Q: The target is an HPt domain-containing protein from Gammaproteobacteria: MSENNVLSATTFISKRLEMKDRDGINWLIDLFINELPNYQTDLQQALTAGDGEALFLAAHKFKGSCSNLGAVSMVALCKRLEVLGRASDLEPAAIVMKNELLKEITLLKEALEQEKQQELI

The starting antibody Fv, numbered sequentially along each chain, is: VH: EVQLVQSGAEVKKPGESLKISCKGSGYTSTRYLIGWVRQMPGKGLEWMGIISMGSSSKRYSPSFQGQVTISADKSITTAYLQWSSLKASDTAMYYCARAPDIFLLIFDYWGQGTLVTVSS VL: DIVMTQTPLSSPVTLGQPASISCRSSQSLLKVNGDTGLSWLQQRPGQPPRLLIYKASNRASGVPDRFSGSGAGTDFTLKISRVEAEDVGVYYCMQDFGTTVTFGGGTKVEIK

Structure prediction before any mutation:
Amino acid sequence: MSENNVLSATTFISKRLEMKDRDGINWLIDLFINELPNYQTDLQQALTAGDGEALFLAAHKFKGSCSNLGAVSMVALCKRLEVLGRASDLEPAAIVMKNELLKEITLLKEALEQEKQQELI
Amino acid sequence: EVQLVQSGAEVKKPGESLKISCKGSGYTSTRYLIGWVRQMPGKGLEWMGIISMGSSSKRYSPSFQGQVTISADKSITTAYLQWSSLKASDTAMYYCARAPDIFLLIFDYWGQGTLVTVSS
Amino acid sequence: DIVMTQTPLSSPVTLGQPASISCRSSQSLLKVNGDTGLSWLQQRPGQPPRLLIYKASNRASGVPDRFSGSGAGTDFTLKISRVEAEDVGVYYCMQDFGTTVTFGGGTKVEIK
Repeated sequence: MSENNVLSATTFISKRLEMKDRDGINWLIDLFINELPNYQTDLQQALTAGDGEALFLAAHKFKGSCSNLGAVSMVALCKRLEVLGRASDLEPAAIVMKNELLKEITLLKEALEQEKQQELI
Repeated sequence: EVQLVQSGAEVKKPGESLKISCKGSGYTSTRYLIGWVRQMPGKGLEWMGIISMGSSSKRYSPSFQGQVTISADKSITTAYLQWSSLKASDTAMYYCARAPDIFLLIFDYWGQGTLVTVSS
Repeated sequence: DIVMTQTPLSSPVTLGQPASISCRSSQSLLKVNGDTGLSWLQQRPGQPPRLLIYKASNRASGVPDRFSGSGAGTDFTLKISRVEAEDVGVYYCMQDFGTTVTFGGGTKVEIK
């Protein structure tokens, strides 16, 4: 069962209604999970390059996708990375990514895999 | 620079199989999706389905589910649209188009089209 | 499926005058992330479609500023402030609210 602090049940239920089809929802979840390494790479490349604008853009893109799935915890992390990218505060951004990003991605993947197992109502 | 190049026009008879292609270049194809759109003569646009070039996961419009097969060969950055048995009603122009994200199915680049004519 | 209804079906316009095309969806196209899943396409005679507007009001790269999109929810408008000869063609609205796509029936713009 998804927790409200990782994946919003209200938003995810709305996504199910948009698709009206369990195979479509599972396809969406699998596609998003397969994209997670790309989002991580884009964020890390921006940090390695010392490019605050690239960091903002990478975080903004990731935030958009997370918002569509109701991944509220990851949305909050992305918002923090957006702010840090705009300010070019790359040292704090690196700390957030080192200490929180991988953990949040793992929690999100687990929550989404659990949602694939749920019956549609 | 970004290009989607489709295979050439086809003239077929009812009952024959066909596979048409859409090859992408000028961008990192594994980060994009390719959609297929039908335009019957003198008619509007109809979305047929879409495939992720990264994962090969696909989704069909309900109207086309079971009517066609969408596939990809990632090693040559090519998406395919395939019929096992063509009908005269399949006569149409077929376009492929690129989308950047499943949550943003905005077709920003289009192929030139493949005309398929199915007649006795 | 989300039904997209375009009006008018045909819009003959005097060169240099404005054109306005309407699109109505059978449900709101406002996504949970705040974006609106509405695009406008142009198809010139004998050519593939071309993206003009995305997210209801954003012009795609290379699209002249005489093209503008507006609207929210279920009602959307494409405007051409001064029609030029190269603007002849069929215009389609398109929704991408969920993971499916549907198109409007098209509006033919022609010079009278």

A: All structures and binding effects here are computed predictions, not measurements.

Q: If the heavy-chain S57F variant were made, would it lose grip on the target?

A: No, its predicted grip stays about the same. Serine grazes target W27, while phenylalanine rests against target D30 and L31 without evident benefit. The starting design remains the reference.

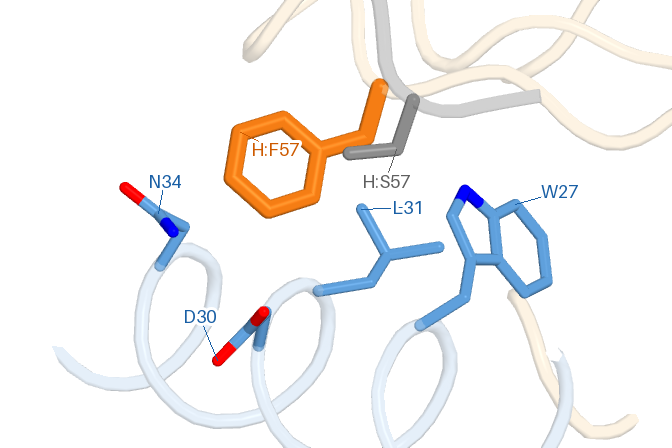
Heavy-chain S57F near target W27, D30 and L31, with the old side chain gray, the new one orange and target residues blue. These views use one predicted model apiece and draw its polar contacts as dashes; the text counts only contacts that most of the models share.

Q: Should heavy-chain L33D + F103A + light-chain N33K be considered a gain-of-binding variant?

A: No, predicted binding falls sharply, and no reliable complex emerges. Heavy-chain F103 had covered target L28, S65, N68 and L69. Removing that ring, or adding charge near target W27 and L31, could be costly, but the edits cannot be separated.

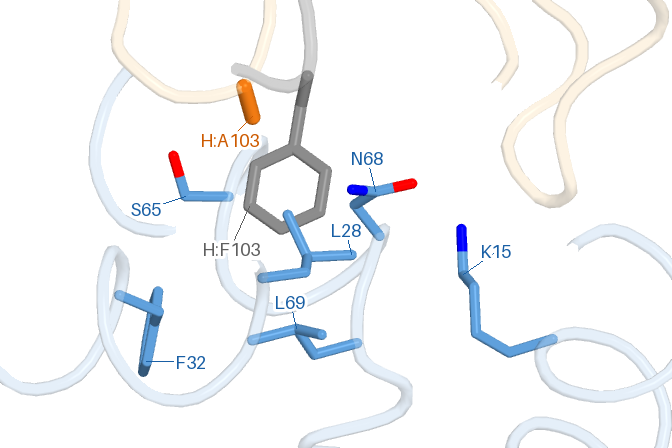
Heavy-chain F103A near target L28, S65, N68 and L69.

Q: Imagine only heavy-chain K58I differs from the reference. How would affinity compare?

A: Predicted affinity is comparable. Either side chain only brushes target W27.

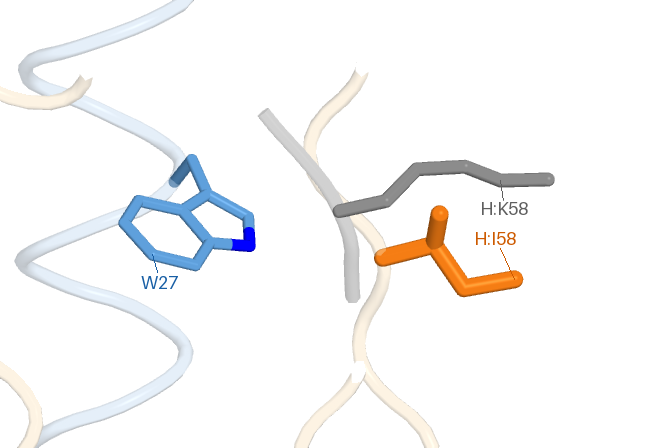
Heavy-chain K58I beside target W27.

Q: Real talk, is light-chain N33Y bad news for binding?

A: No, the prediction is neutral. Tyrosine settles against target N68, where asparagine skimmed target G64, S67 and N68, but the closer contact brings no advantage.

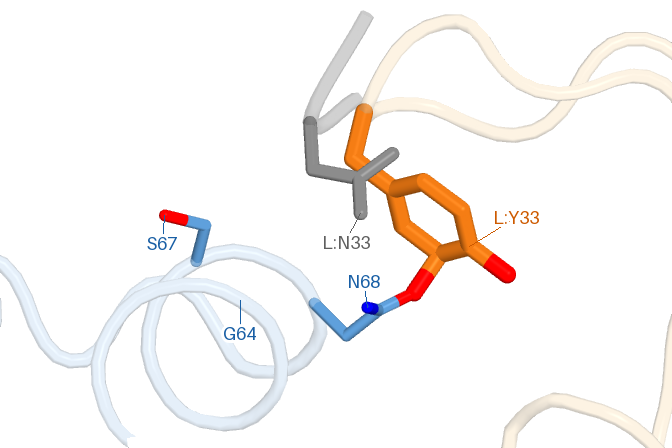
Light-chain N33Y near target G64, S67 and N68.

Q: I need a binder at least as good as the reference. Does heavy-chain R59Y + I102R clear that bar?

A: No, it is predicted to fall short. Tyrosine lies against target G24 and W27 but replaces the salt bridge to target D21 with a hydrogen bond. Arginine at 102 reaches target F32 and E35, loses L28 and brings charge beside L31. Either change could hurt.

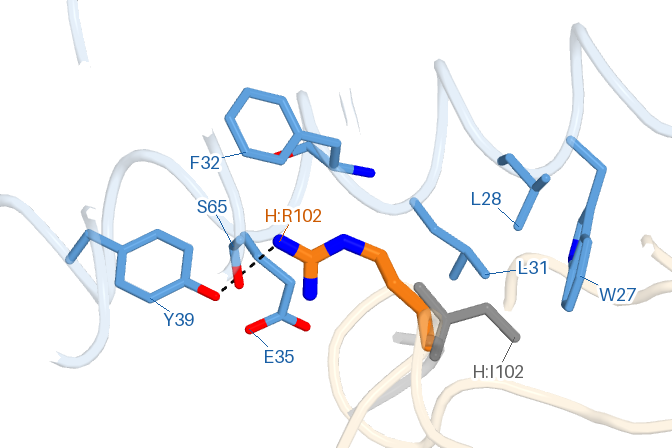
Heavy-chain I102R near target L28, L31, F32 and E35.

Q: Is light-chain V32T a stronger binder, a weaker binder, or no change?

A: No change is predicted. Valine's packing against target T11 fades to a glancing touch, suggesting that contact contributes little.

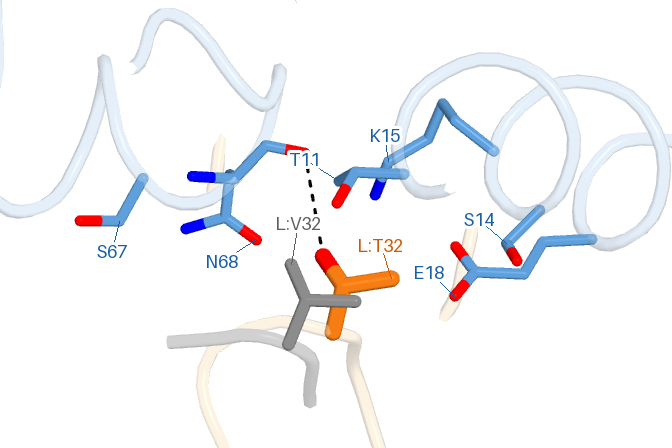
Light-chain V32T near target T11, S67 and N68.

Q: Would heavy-chain I102N + F103W + light-chain T99V lose grip?

A: No, the modelled grip holds. Asparagine gives up target L28 and L31, tryptophan keeps target L28, N68 and L69, and valine trades target M19 and W27 for G24. Light-chain N33 also meets target S67, so gains may offset losses.

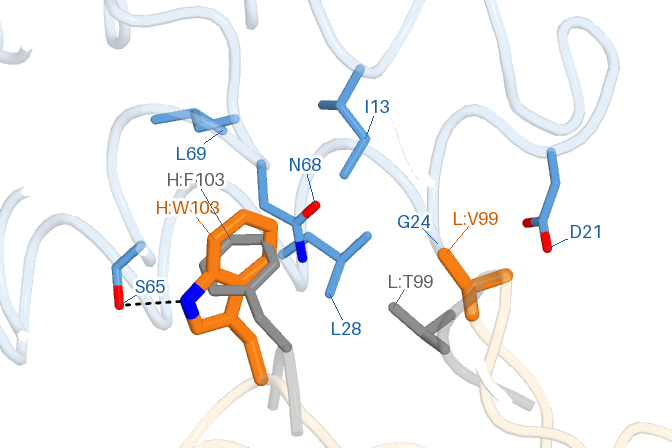
Heavy-chain F103W + light-chain T99V near target G24, L28, N68 and L69.

Q: Does heavy-chain S55D + D101Q count as a gain of binding?

A: No, predicted binding is neutral. Aspartate at 55 hydrogen-bonds to target N34, while glutamine loses the hydrogen bond to target S65. Heavy-chain R31 adds a salt bridge to target E35. These polar exchanges seem to balance.

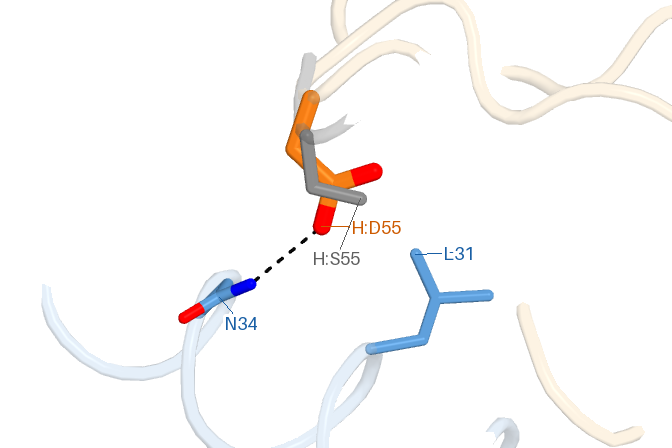
Heavy-chain S55D near target L31 and N34.

Q: Imagine the reference with heavy-chain R31S + S52Y + light-chain F97G. How would affinity compare?

A: Computed affinity is roughly unchanged. Serine forfeits the salt bridge to target D42, and glycine leaves target E18. Possibly compensating, tyrosine lies against target L31 and hydrogen-bonds to E35, while light-chain T99 hydrogen-bonds to target D21.

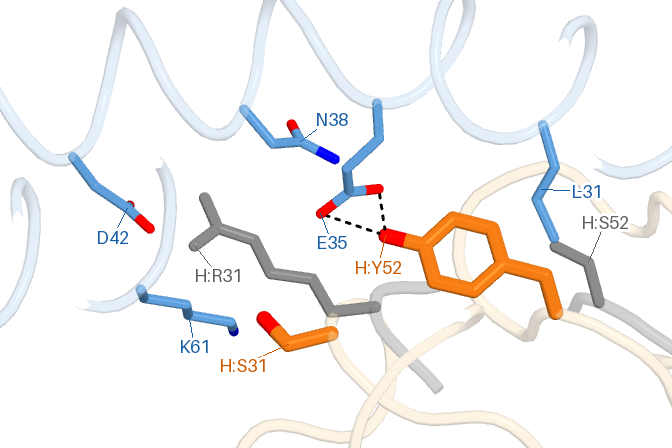
Heavy-chain R31S + S52Y near target L31, E35, N38 and D42.

Q: Is heavy-chain R31K + R59W + I102Y bad news?

A: Yes, predicted binding suffers badly, with no dependable placement on the target. Tryptophan cannot keep the salt bridge to target D21, and tyrosine may crowd target L28 and L31, but this round isolates no cause.

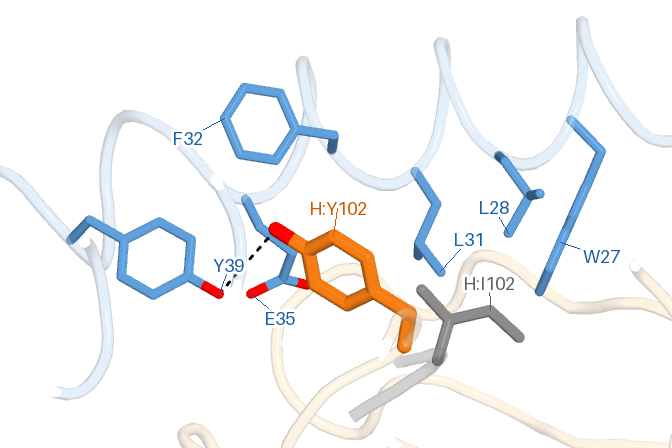
Heavy-chain I102Y near target L28, L31 and F32.

Q: Does heavy-chain R31S + K58P + F103I at least equal the reference?

A: Yes, it matches it in the prediction. The salt bridge to target D42 goes, and proline just grazes target W27. Isoleucine loses target L28 but retains S65, N68 and L69, while heavy-chain S57 gains a backbone hydrogen bond to target W27. The reference is still the starting design.

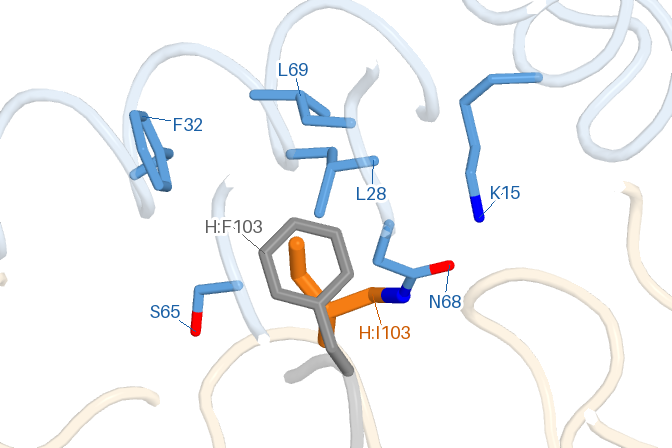
Heavy-chain F103I near target L28, S65, N68 and L69.

Q: Sort heavy-chain D101L + L104P: stronger, weaker, or no change?

A: Stronger, as modelled, and it becomes the reference. Leucine exchanges the hydrogen bond to target S65 for packing against target L31 and E35. Position 104 makes no lasting contact either way, though proline may reshape the CDR-H3 loop. Heavy-chain R31 gains a salt bridge to target E35 and heavy-chain L33 meets target L31, while heavy-chain F103 leaves target S65. Neither edit can take sole credit.

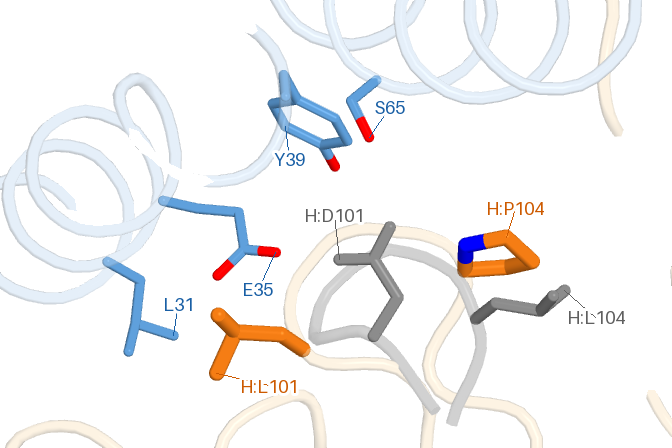
Heavy-chain D101L + L104P near target L31, E35 and S65.

Q: Would adding heavy-chain S55F loosen the grip?

A: No, the predicted grip tightens, and the edit joins the reference. Serine hardly reached target L31 and N34, whereas phenylalanine presses against N34. The larger side chain probably fills space along that helix.

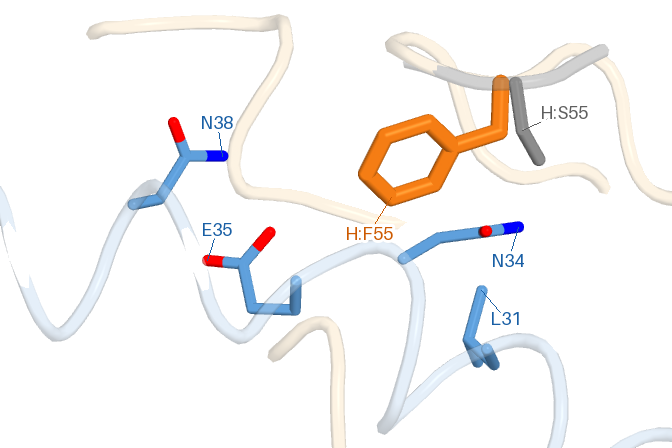
Heavy-chain S55F near target L31, N34 and E35.

Q: Is heavy-chain F103I alone a gain-of-binding variant on this reference?

A: No, it loses predicted binding and is not kept. Here phenylalanine only brushes target N68, and isoleucine makes no sustained contact. So small a difference does not readily explain the loss.

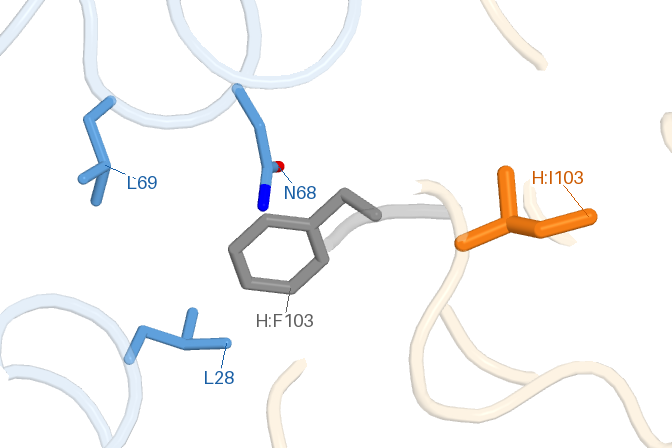
Heavy-chain F103I near target L28, N68 and L69.

Q: Imagine the reference with heavy-chain L101D + F103I + L105W. How would affinity compare?

A: Predicted affinity is higher, making this the new reference. The restored aspartate leaves target L31 and E35 for a salt bridge with target K61. Isoleucine now nestles against target L28, S65 and N68, with a backbone hydrogen bond to S65. Tryptophan reaches target W27, where leucine had no stable contact.

New hydrogen bonds link heavy-chain K58 and P100, through the backbone, to target W27 and K61 respectively, and light-chain K31 to target N68. Heavy-chain L33 and I50 lose their packing. Since F103I alone hurt, its effect appears to depend on its loop neighbours.

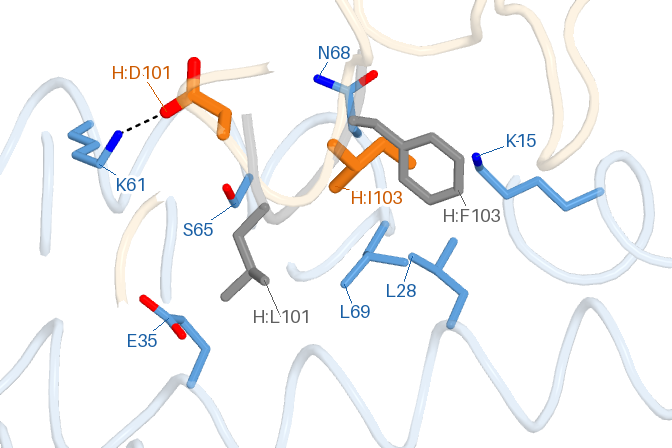
Heavy-chain L101D + F103I near target L28, K61, S65 and N68.

Q: Real talk, is heavy-chain R59V bad news?

A: Yes, predicted binding suffers severely, leaving no trustworthy complex. Arginine paired with target D21 and lay against target W27. Valine presumably lacks both the charge and the reach. The reference stands.

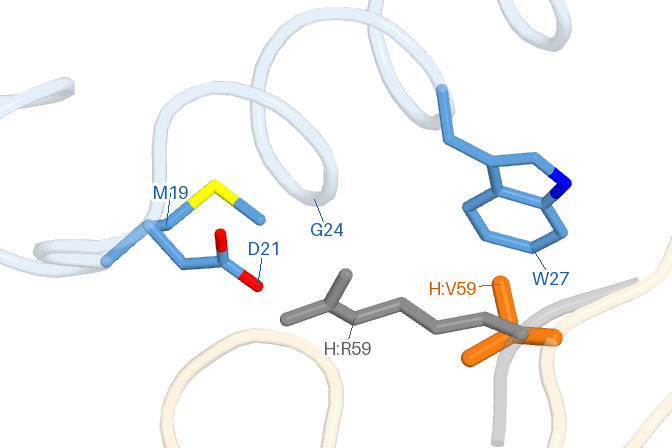
Heavy-chain R59V near target D21 and W27.

Q: Does heavy-chain R59Q + light-chain K31L clear the bar set by the reference?

A: No, it is predicted to fall far short. Glutamine stays against target W27 but loses the salt bridge to target D21. Leucine touches target N68 without lysine's hydrogen bond. Heavy-chain I103 also loses its packing on target S65, and light-chain N33 its hydrogen bond to target S67. The missing salt bridge is a likely cause, though both edits may contribute.

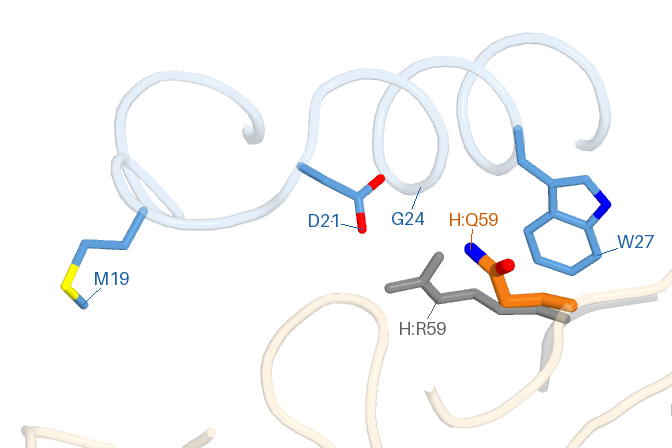
Heavy-chain R59Q near target D21 and W27.

Q: Which design is best overall?

A: The one carrying heavy-chain S55F + F103I + L104P + L105W, with heavy-chain D101 restored. It is predicted to bind far better than the start: VH: EVQLVQSGAEVKKPGESLKISCKGSGYTSTRYLIGWVRQMPGKGLEWMGIISMGFSSKRYSPSFQGQVTISADKSITTAYLQWSSLKASDTAMYYCARAPDIIPWIFDYWGQGTLVTVSS VL: DIVMTQTPLSSPVTLGQPASISCRSSQSLLKVNGDTGLSWLQQRPGQPPRLLIYKASNRASGVPDRFSGSGAGTDFTLKISRVEAEDVGVYYCMQDFGTTVTFGGGTKVEIK

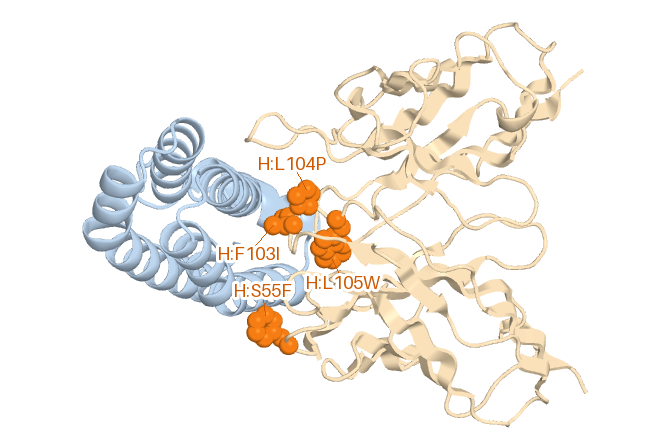
The final complex, with the target pale blue, the binder pale orange and side chains that differ from the start as orange spheres.

Q: What does this target want from a binder?

A: The predictions most clearly favor arginine at heavy-chain 59, pairing with target D21 and lying against W27. They also favor hydrophobic cover for the helical face around target W27, L28 and L31, supplied by heavy-chain F55, I102, I103 and W105 and helped by light-chain T99. Polar partners complete the site: heavy-chain D101 for target K61, and light-chain K31 and N33 for target N68 and S67. The CDR-H3 residues, including heavy-chain P104, are best treated as a set.

Heavy-chain 57 and 58 and light-chain 32 and 33 tolerate the single edits tried on the starting design. The predictions argue against replacing heavy-chain R59 or shrinking heavy-chain F103 in isolation. Arginine or tyrosine at heavy-chain 102 is also suspect, though each appears only alongside the loss of heavy-chain R59.